User: What is the target, and where does the antibody sit?

Advisor: The target is VapC, a bacterial ribonuclease. The modelled site spans helices and adjoining loops, mixing hydrophobic and charged side chains.

User: Here is the target: MSDVLVDTSVWLEFFRVRDSPYAAALDQLLEEERVCTSNLIKAEIIPGARTPRQFRELKDYFDALPLAKEPTSLWEEIIDVQFRLKRMGINGISIPDLMIAVVANAAGKAIFTKDNDFRLIQRGLPVTLLEHPT

And the starting Fv, numbered sequentially along each chain: VH: EVQLEESGGGLVTPGGSLRLSCAASGYTFSRYAMSWVRQTPEKRLEWVAFINRTGSEKSYPDTVKGRFTISRDDAKNTLYLQMSSLQSEDTAMYYCTRHELFEYRYWGRGTTLTVSS VL: QAVVTQESALTTSPGETVTLTCRSSTGALTERHDVNWVQEKPDHLFTGLIGATNNRVAGVPVRFSGSLIGGKAALTITGAQTEDEAIYFCALLGDDTDVFGGGTKLTVL

A model of the two together, with the target as the first chain:
Amino acid sequence: MSDVLVDTSVWLEFFRVRDSPYAAALDQLLEEERVCTSNLIKAEIIPGARTPRQFRELKDYFDALPLAKEPTSLWEEIIDVQFRLKRMGINGISIPDLMIAVVANAAGKAIFTKDNDFRLIQRGLPVTLLEHPT
Amino acid sequence: EVQLEESGGGLVTPGGSLRLSCAASGYTFSRYAMSWVRQTPEKRLEWVAFINRTGSEKSYPDTVKGRFTISRDDAKNTLYLQMSSLQSEDTAMYYCTRHELFEYRYWGRGTTLTVSS
Amino acid sequence: QAVVTQESALTTSPGETVTLTCRSSTGALTERHDVNWVQEKPDHLFTGLIGATNNRVAGVPVRFSGSLIGGKAALTITGAQTEDEAIYFCALLGDDTDVFGGGTKLTVL
């Protein structure tokens, strides 16, 4: 069951620092077939390829992963969540982070991320976060 | 654990044909690109063929293009190299390798092809 | 077609730092290139060490690192150990072709 949406921050560490605790945890999630992706995460990672061959390989790699689809209410939910967070004094949350959170929540996925902003997002949207590895 | 086991090597006369096989286990075969790499008697490594995970993209160096065909059978977890019009310079130990995104990570133990008269 | 060149042999001692190099006939290697390093130990035992020029493969000891130095790719072993005695190949991964270097025999005495 692909129950974990892995955000860009963890993927970048996976590619660059393969012996880190985050990379080890992602390796295990991949082995267990628990990983999914989203269109936003693909759009953030795939263009970072250094060569045309790497671009095709990244595209092929991410196209093989299960996709957490955007809900039809995506933009309405982003607006509502951003407003709720701002009323709590939380003003610095990016639209991309909200997209990831809304997609994960709508699809019933936990989020694996290095970005602490998702703990703030939790105050306005009931997303589940995977615990940070030590 | 990832295991790759090549087979099908042997002695062939020039102009002959042979198919190598690589049995894969310990991972989801259909999720990974693979290559064939050979080591010549002079101990040089030469890349021979590449296939992506779906089989939709294949590539070969000019030295074997038109003579060698890489293929995969995901139902059998097996990679193949069909070789024809073999020449003495094709004599080598042939290895299958599994790519881990941007890297030659896992290698088999090799199978020997000898082309001589 | 690129020719990829490595030192034929190097000797080091346990605890020392040694650097193996890899250069391309077509010009300086930069961050836009993809260089792999592969280790061969006796009985044809091949394993990957470094991908994407500087990314250590999971499970490879931290004493191995990849970098670019003066337009060449480099594999550095910091604190070499006797089990590091092996042949080390670099490979330049291109769009349609991969090219291996001739290999460096590392002796640890």

How are replacements judged?

Advisor: Every effect reflects how a structure prediction model rates the interface, so structures and outcomes are computed, not measured. Each round is compared with the parent sequence, the best design so far. Binder residues carry VH or VL; all others are the target's.

User: What does VL G94Y do?

Advisor: This CDR-L3 glycine hydrogen-bonds through its backbone to R53. Tyrosine leaves the prediction about level and is not kept. The bond persists, presumably because it needs no particular side chain.

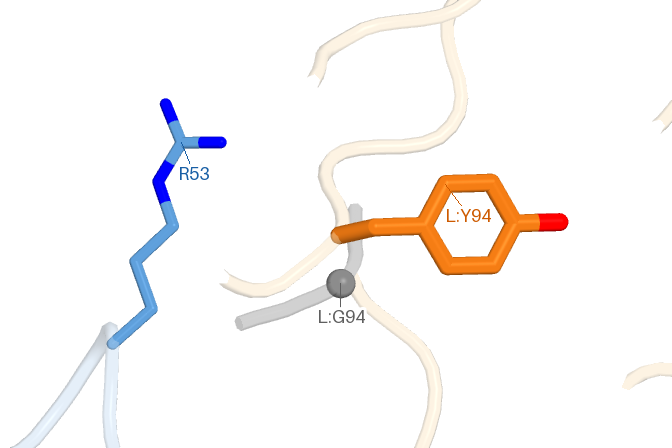
VL G94Y beside target R53, with the old side chain gray, the new one orange and target residues blue. Dashes in these pictures mark polar contacts in a single prediction; the discussion ignores those that don't recur across predictions.

User: And VH T28K with VH F102I?

Advisor: The CDR-H1 threonine hydrogen-bonds to E33, while the CDR-H3 phenylalanine rests against Q54, E57 and L58. Together the replacements make little predicted difference, so the parent sequence stays. Lysine forms a salt bridge with E33 and isoleucine loses L58, changes that may offset each other.

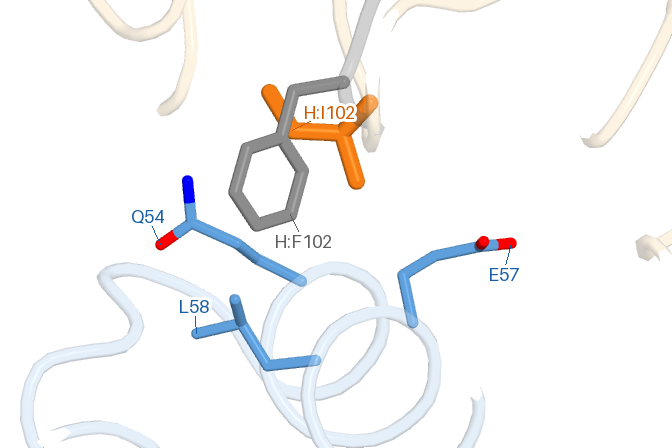
VH F102I with target Q54, E57 and L58.

User: What about VL D96Y?

Advisor: This CDR-L3 aspartate only grazes R56. Neither gain nor loss is predicted, and aspartate stays. Tyrosine lies against R56, but the added contact apparently contributes little.

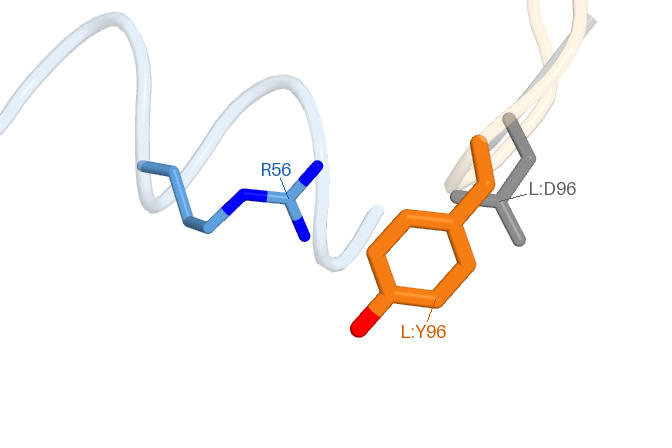
VL D96Y beside target R56.

User: How does VL L93D fare?

Advisor: The leucine, also in CDR-L3, makes marginal contact with R53. Aspartate brings a large predicted loss and is discarded. No reliable pose emerges, so contacts cannot explain it; perhaps this position tolerates negative charge poorly.

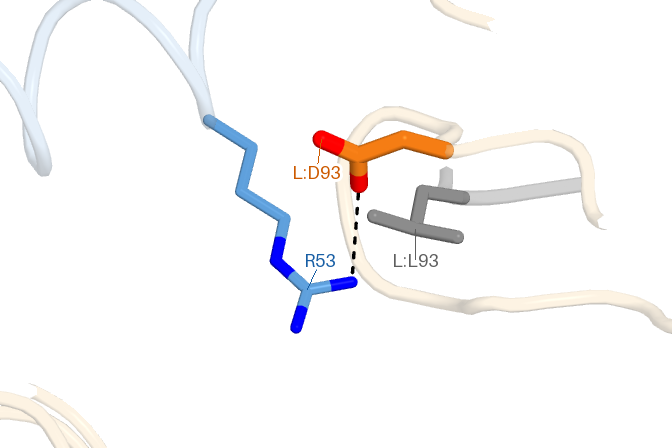
VL L93D near target R53.

User: What happens with VL T53R plus VL D95G?

Advisor: The CDR-L2 threonine brushes R50. The CDR-L3 aspartate touches P52, hydrogen-bonds to the backbone of R53, and bonds to R56 through its own backbone. The prediction is essentially unchanged, and neither is kept. In a shifted pose, arginine reaches F15 while glycine has only a backbone bond to R53, possibly an even trade.

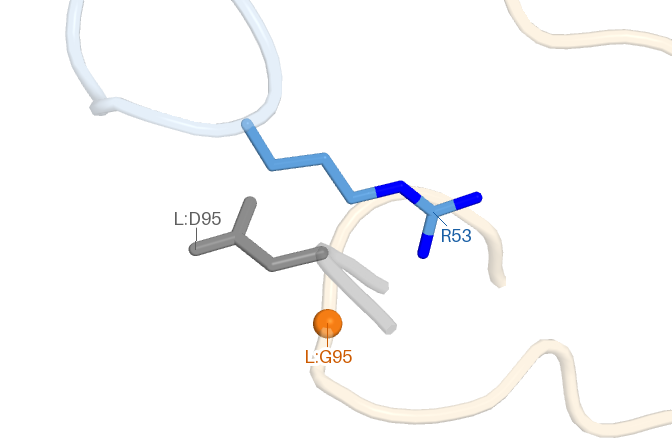
VL D95G near target R53, with the old binder overlaid on the new pose.

User: And VH F102M?

Advisor: The phenylalanine contacts Q54, E57 and L58. Methionine comes out about even, so the parent sequence stands. Like isoleucine, it keeps Q54 and E57 but misses L58, suggesting that this contact is dispensable.

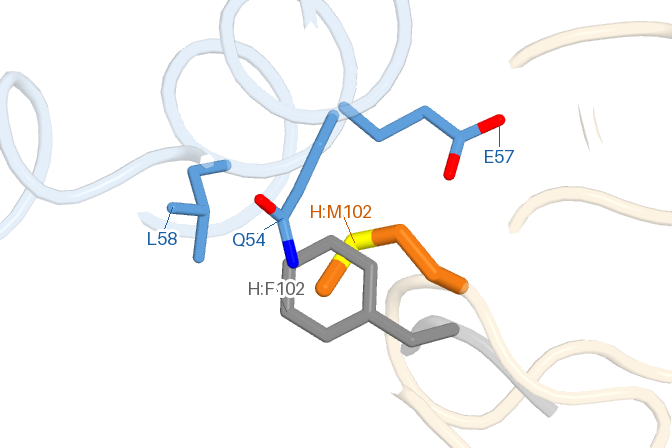
VH F102M with target Q54, E57 and L58.

User: What does a round with VH R53T and VL R32N show?

Advisor: The CDR-H2 arginine lies against D60 and A64, forming a salt bridge with D60 and a hydrogen bond to its backbone. The CDR-L1 arginine skims R50 and T51. The pair gives a predicted gain and enters the parent sequence. Threonine keeps the packing and hydrogen-bonds to D60 through both backbone and side chain, and VH N52 now bonds to D60 too. VL N32 stays peripheral. A compact polar network around D60 may be the reason, though neither replacement is tested alone.

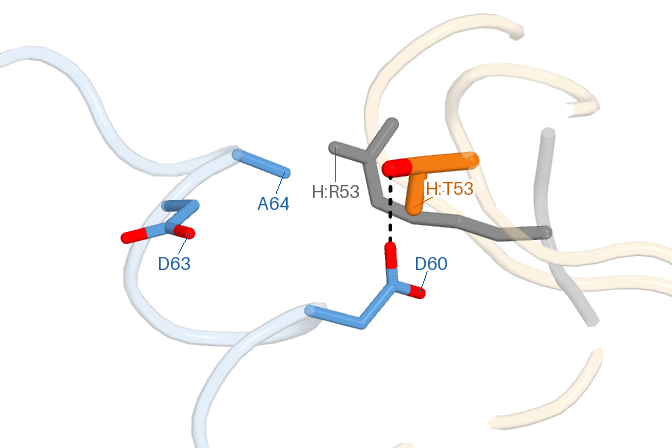
VH R53T with target D60, D63 and A64.

User: What about VL E31D?

Advisor: This CDR-L1 glutamate bonds to R50 through its backbone. The prediction hardly moves, and glutamate stays. Aspartate preserves both bond and charge, which probably explains the tie.

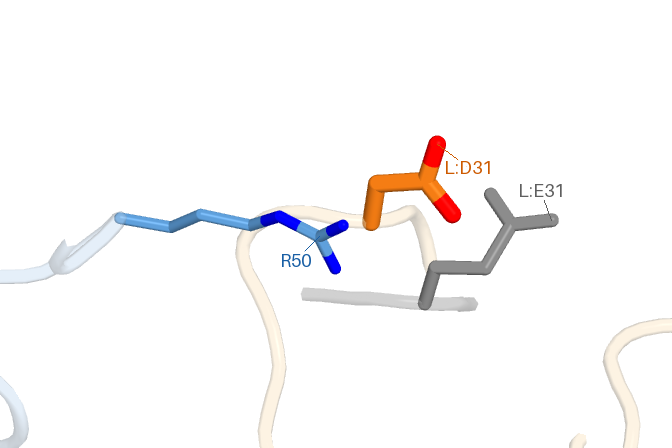
VL E31D beside target R50.

User: And VH Y106M?

Advisor: In the parent sequence, this CDR-H3 tyrosine hydrogen-bonds to E31. A predicted loss follows, so methionine is dropped. It finds no stable contact, the pose moves, and VH T28 loses its bonds to E33. The tyrosine hydroxyl likely helps anchor the binder on this acidic stretch.

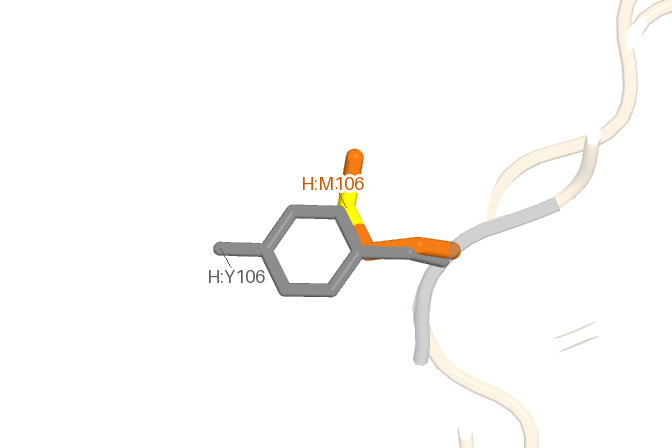
VH Y106M, with the old binder overlaid on the new pose and no target residue close enough to draw.

User: How do VH L101Y and VH R105K fare together?

Advisor: Both sit in CDR-H3, where leucine nestles against F15, L58 and Y61, and arginine forms salt bridges with D27 and E31. The result is a predicted loss, and neither is retained. Tyrosine meets F14, F15 and Y61 in an altered pose, while lysine holds no lasting contact. Either the lost bridges or the bulkier ring could be responsible.

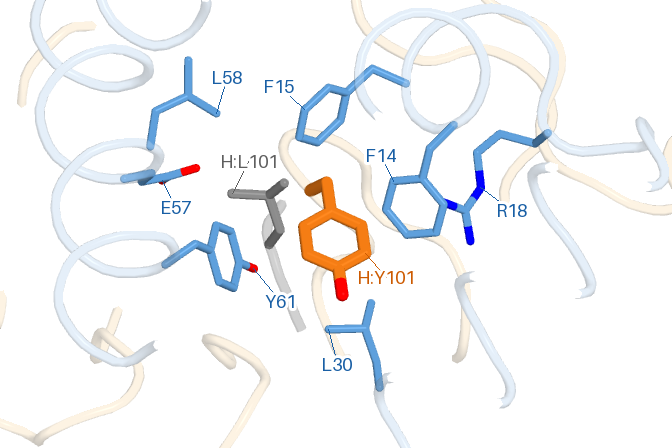
VH L101Y among target residues including F14, F15, L58 and Y61.

User: What does VH E100L do?

Advisor: This CDR-H3 glutamate hydrogen-bonds to Y61. Leucine yields a predicted gain and is carried forward. It packs against L30 and Y61, VH Y32 gains a bond to E33, and VH L101 trades F15 and L58 for F14. A nonpolar side chain plausibly suits this hydrophobic patch better than an acid, especially with D27 and E31 nearby.

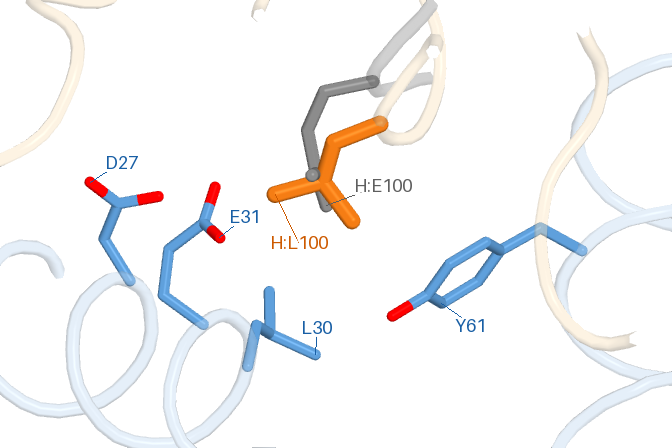
VH E100L with target D27, L30, E31 and Y61.

User: And VH R31I with VH L100P?

Advisor: The CDR-H1 arginine leans on P66, and the leucine covers L30 and Y61. The predicted loss is large, leaving the parent sequence in place. The pose shifts, isoleucine scarcely reaches L30 and Y61, proline only brushes R18, and bonds to E33 disappear. Proline may distort CDR-H3, but the two effects cannot be separated.

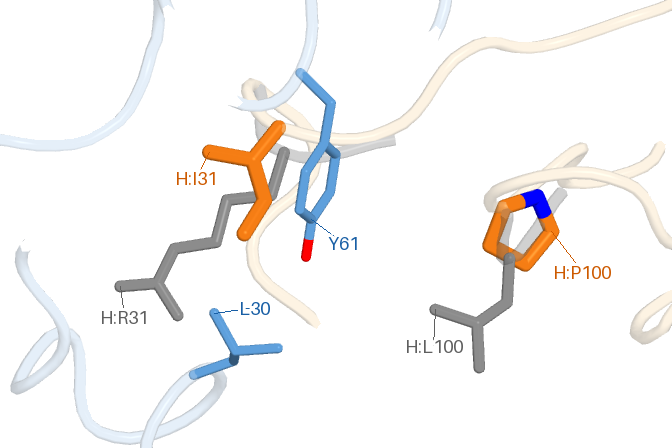
VH R31I and VH L100P with target L30 and Y61, the old binder overlaid on the new pose.

User: What about VL L93R?

Advisor: By this round, the leucine rests against R53. Arginine produces a predicted gain and joins the parent sequence. It forms a salt bridge with E57, and VH L101 regains F15. That bridge seems to outweigh the like charge of nearby R53, and repulsion from E57 could explain the earlier aspartate result.

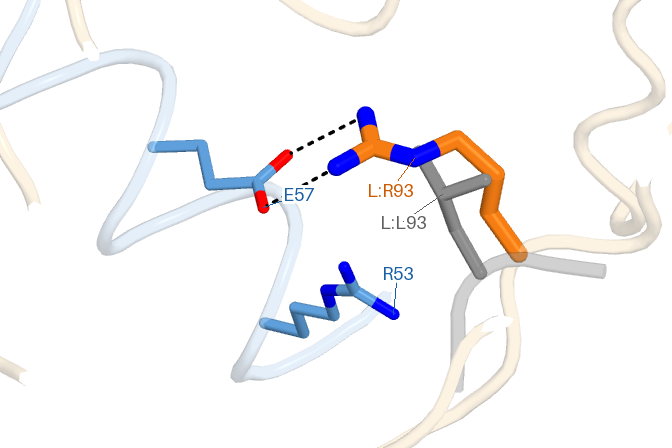
VL L93R with target R53 and E57.

User: What happens with VL R93D plus VL D98Y?

Advisor: These CDR-L3 residues form salt bridges, arginine with E57 and aspartate with R53. A large loss is predicted, and both replacements are set aside. In a displaced pose, VL D93 pairs with R53 and touches T51, while tyrosine hardly meets R53. The new bridge apparently cannot make up for the original pairings, though either replacement may contribute.

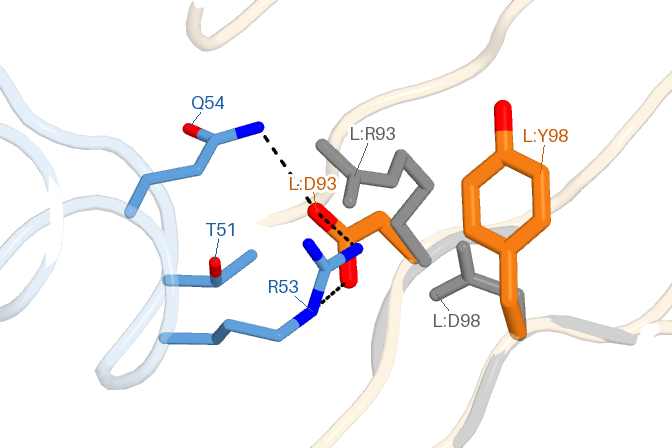
VL R93D and VL D98Y with target T51, R53 and Q54, the old binder overlaid on the new pose.

User: And VL N32K with VL V57A?

Advisor: The CDR-L1 asparagine lightly touches R50, as the CDR-L2 valine does D27. This round ends in a large predicted loss, so neither is adopted. Lysine grazes T51 and alanine grazes D27; such faint contacts do not explain the result.

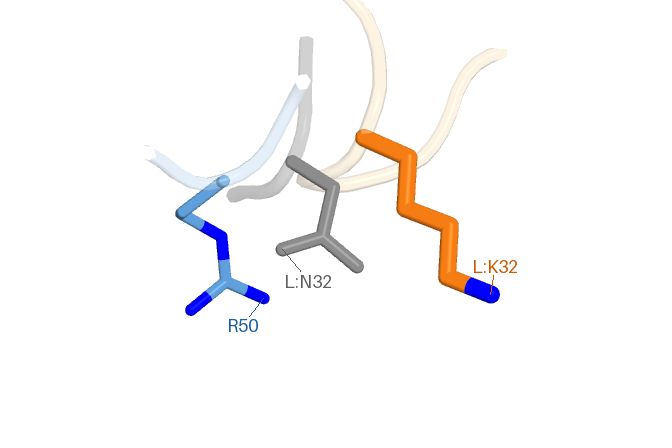
VL N32K near target R50.

User: Which design is best overall?

Advisor: The one combining VH R53T, VH E100L, VL R32N and VL L93R, a large predicted gain over the start with a confidently modelled interface: VH: EVQLEESGGGLVTPGGSLRLSCAASGYTFSRYAMSWVRQTPEKRLEWVAFINTTGSEKSYPDTVKGRFTISRDDAKNTLYLQMSSLQSEDTAMYYCTRHLLFEYRYWGRGTTLTVSS VL: QAVVTQESALTTSPGETVTLTCRSSTGALTENHDVNWVQEKPDHLFTGLIGATNNRVAGVPVRFSGSLIGGKAALTITGAQTEDEAIYFCALRGDDTDVFGGGTKLTVL

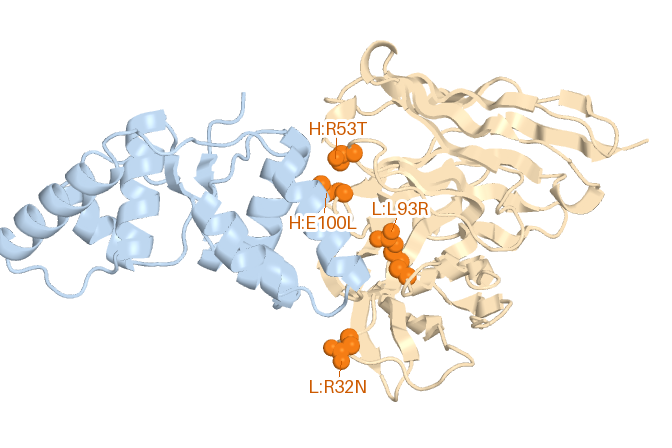
The whole final complex, with the target pale blue, the binder pale orange and side chains differing from the start as orange spheres.

User: What does this target want from a binder?

Advisor: The predictions favor a hydrophobic center, with leucines at VH 100 and 101 covering F14, F15, L30 and Y61. Around it, they favor partners for the target's acids: VH R105 for D27 and E31, VH Y106 for E31, VH T28 and VH Y32 for E33, small polar residues at VH 52 and 53 for D60, and arginine at VL 93 for E57. VL D98 supplies an acid for R53, while VH 102 tolerates several hydrophobic side chains.

They disfavor aspartate at VL 93 and methionine at VH 106. Paired replacements also suggest caution with proline at VH 100, with disturbing VH L101 and VH R105 together, and with assuming that fringe positions such as VL 32 and 57 are free to change.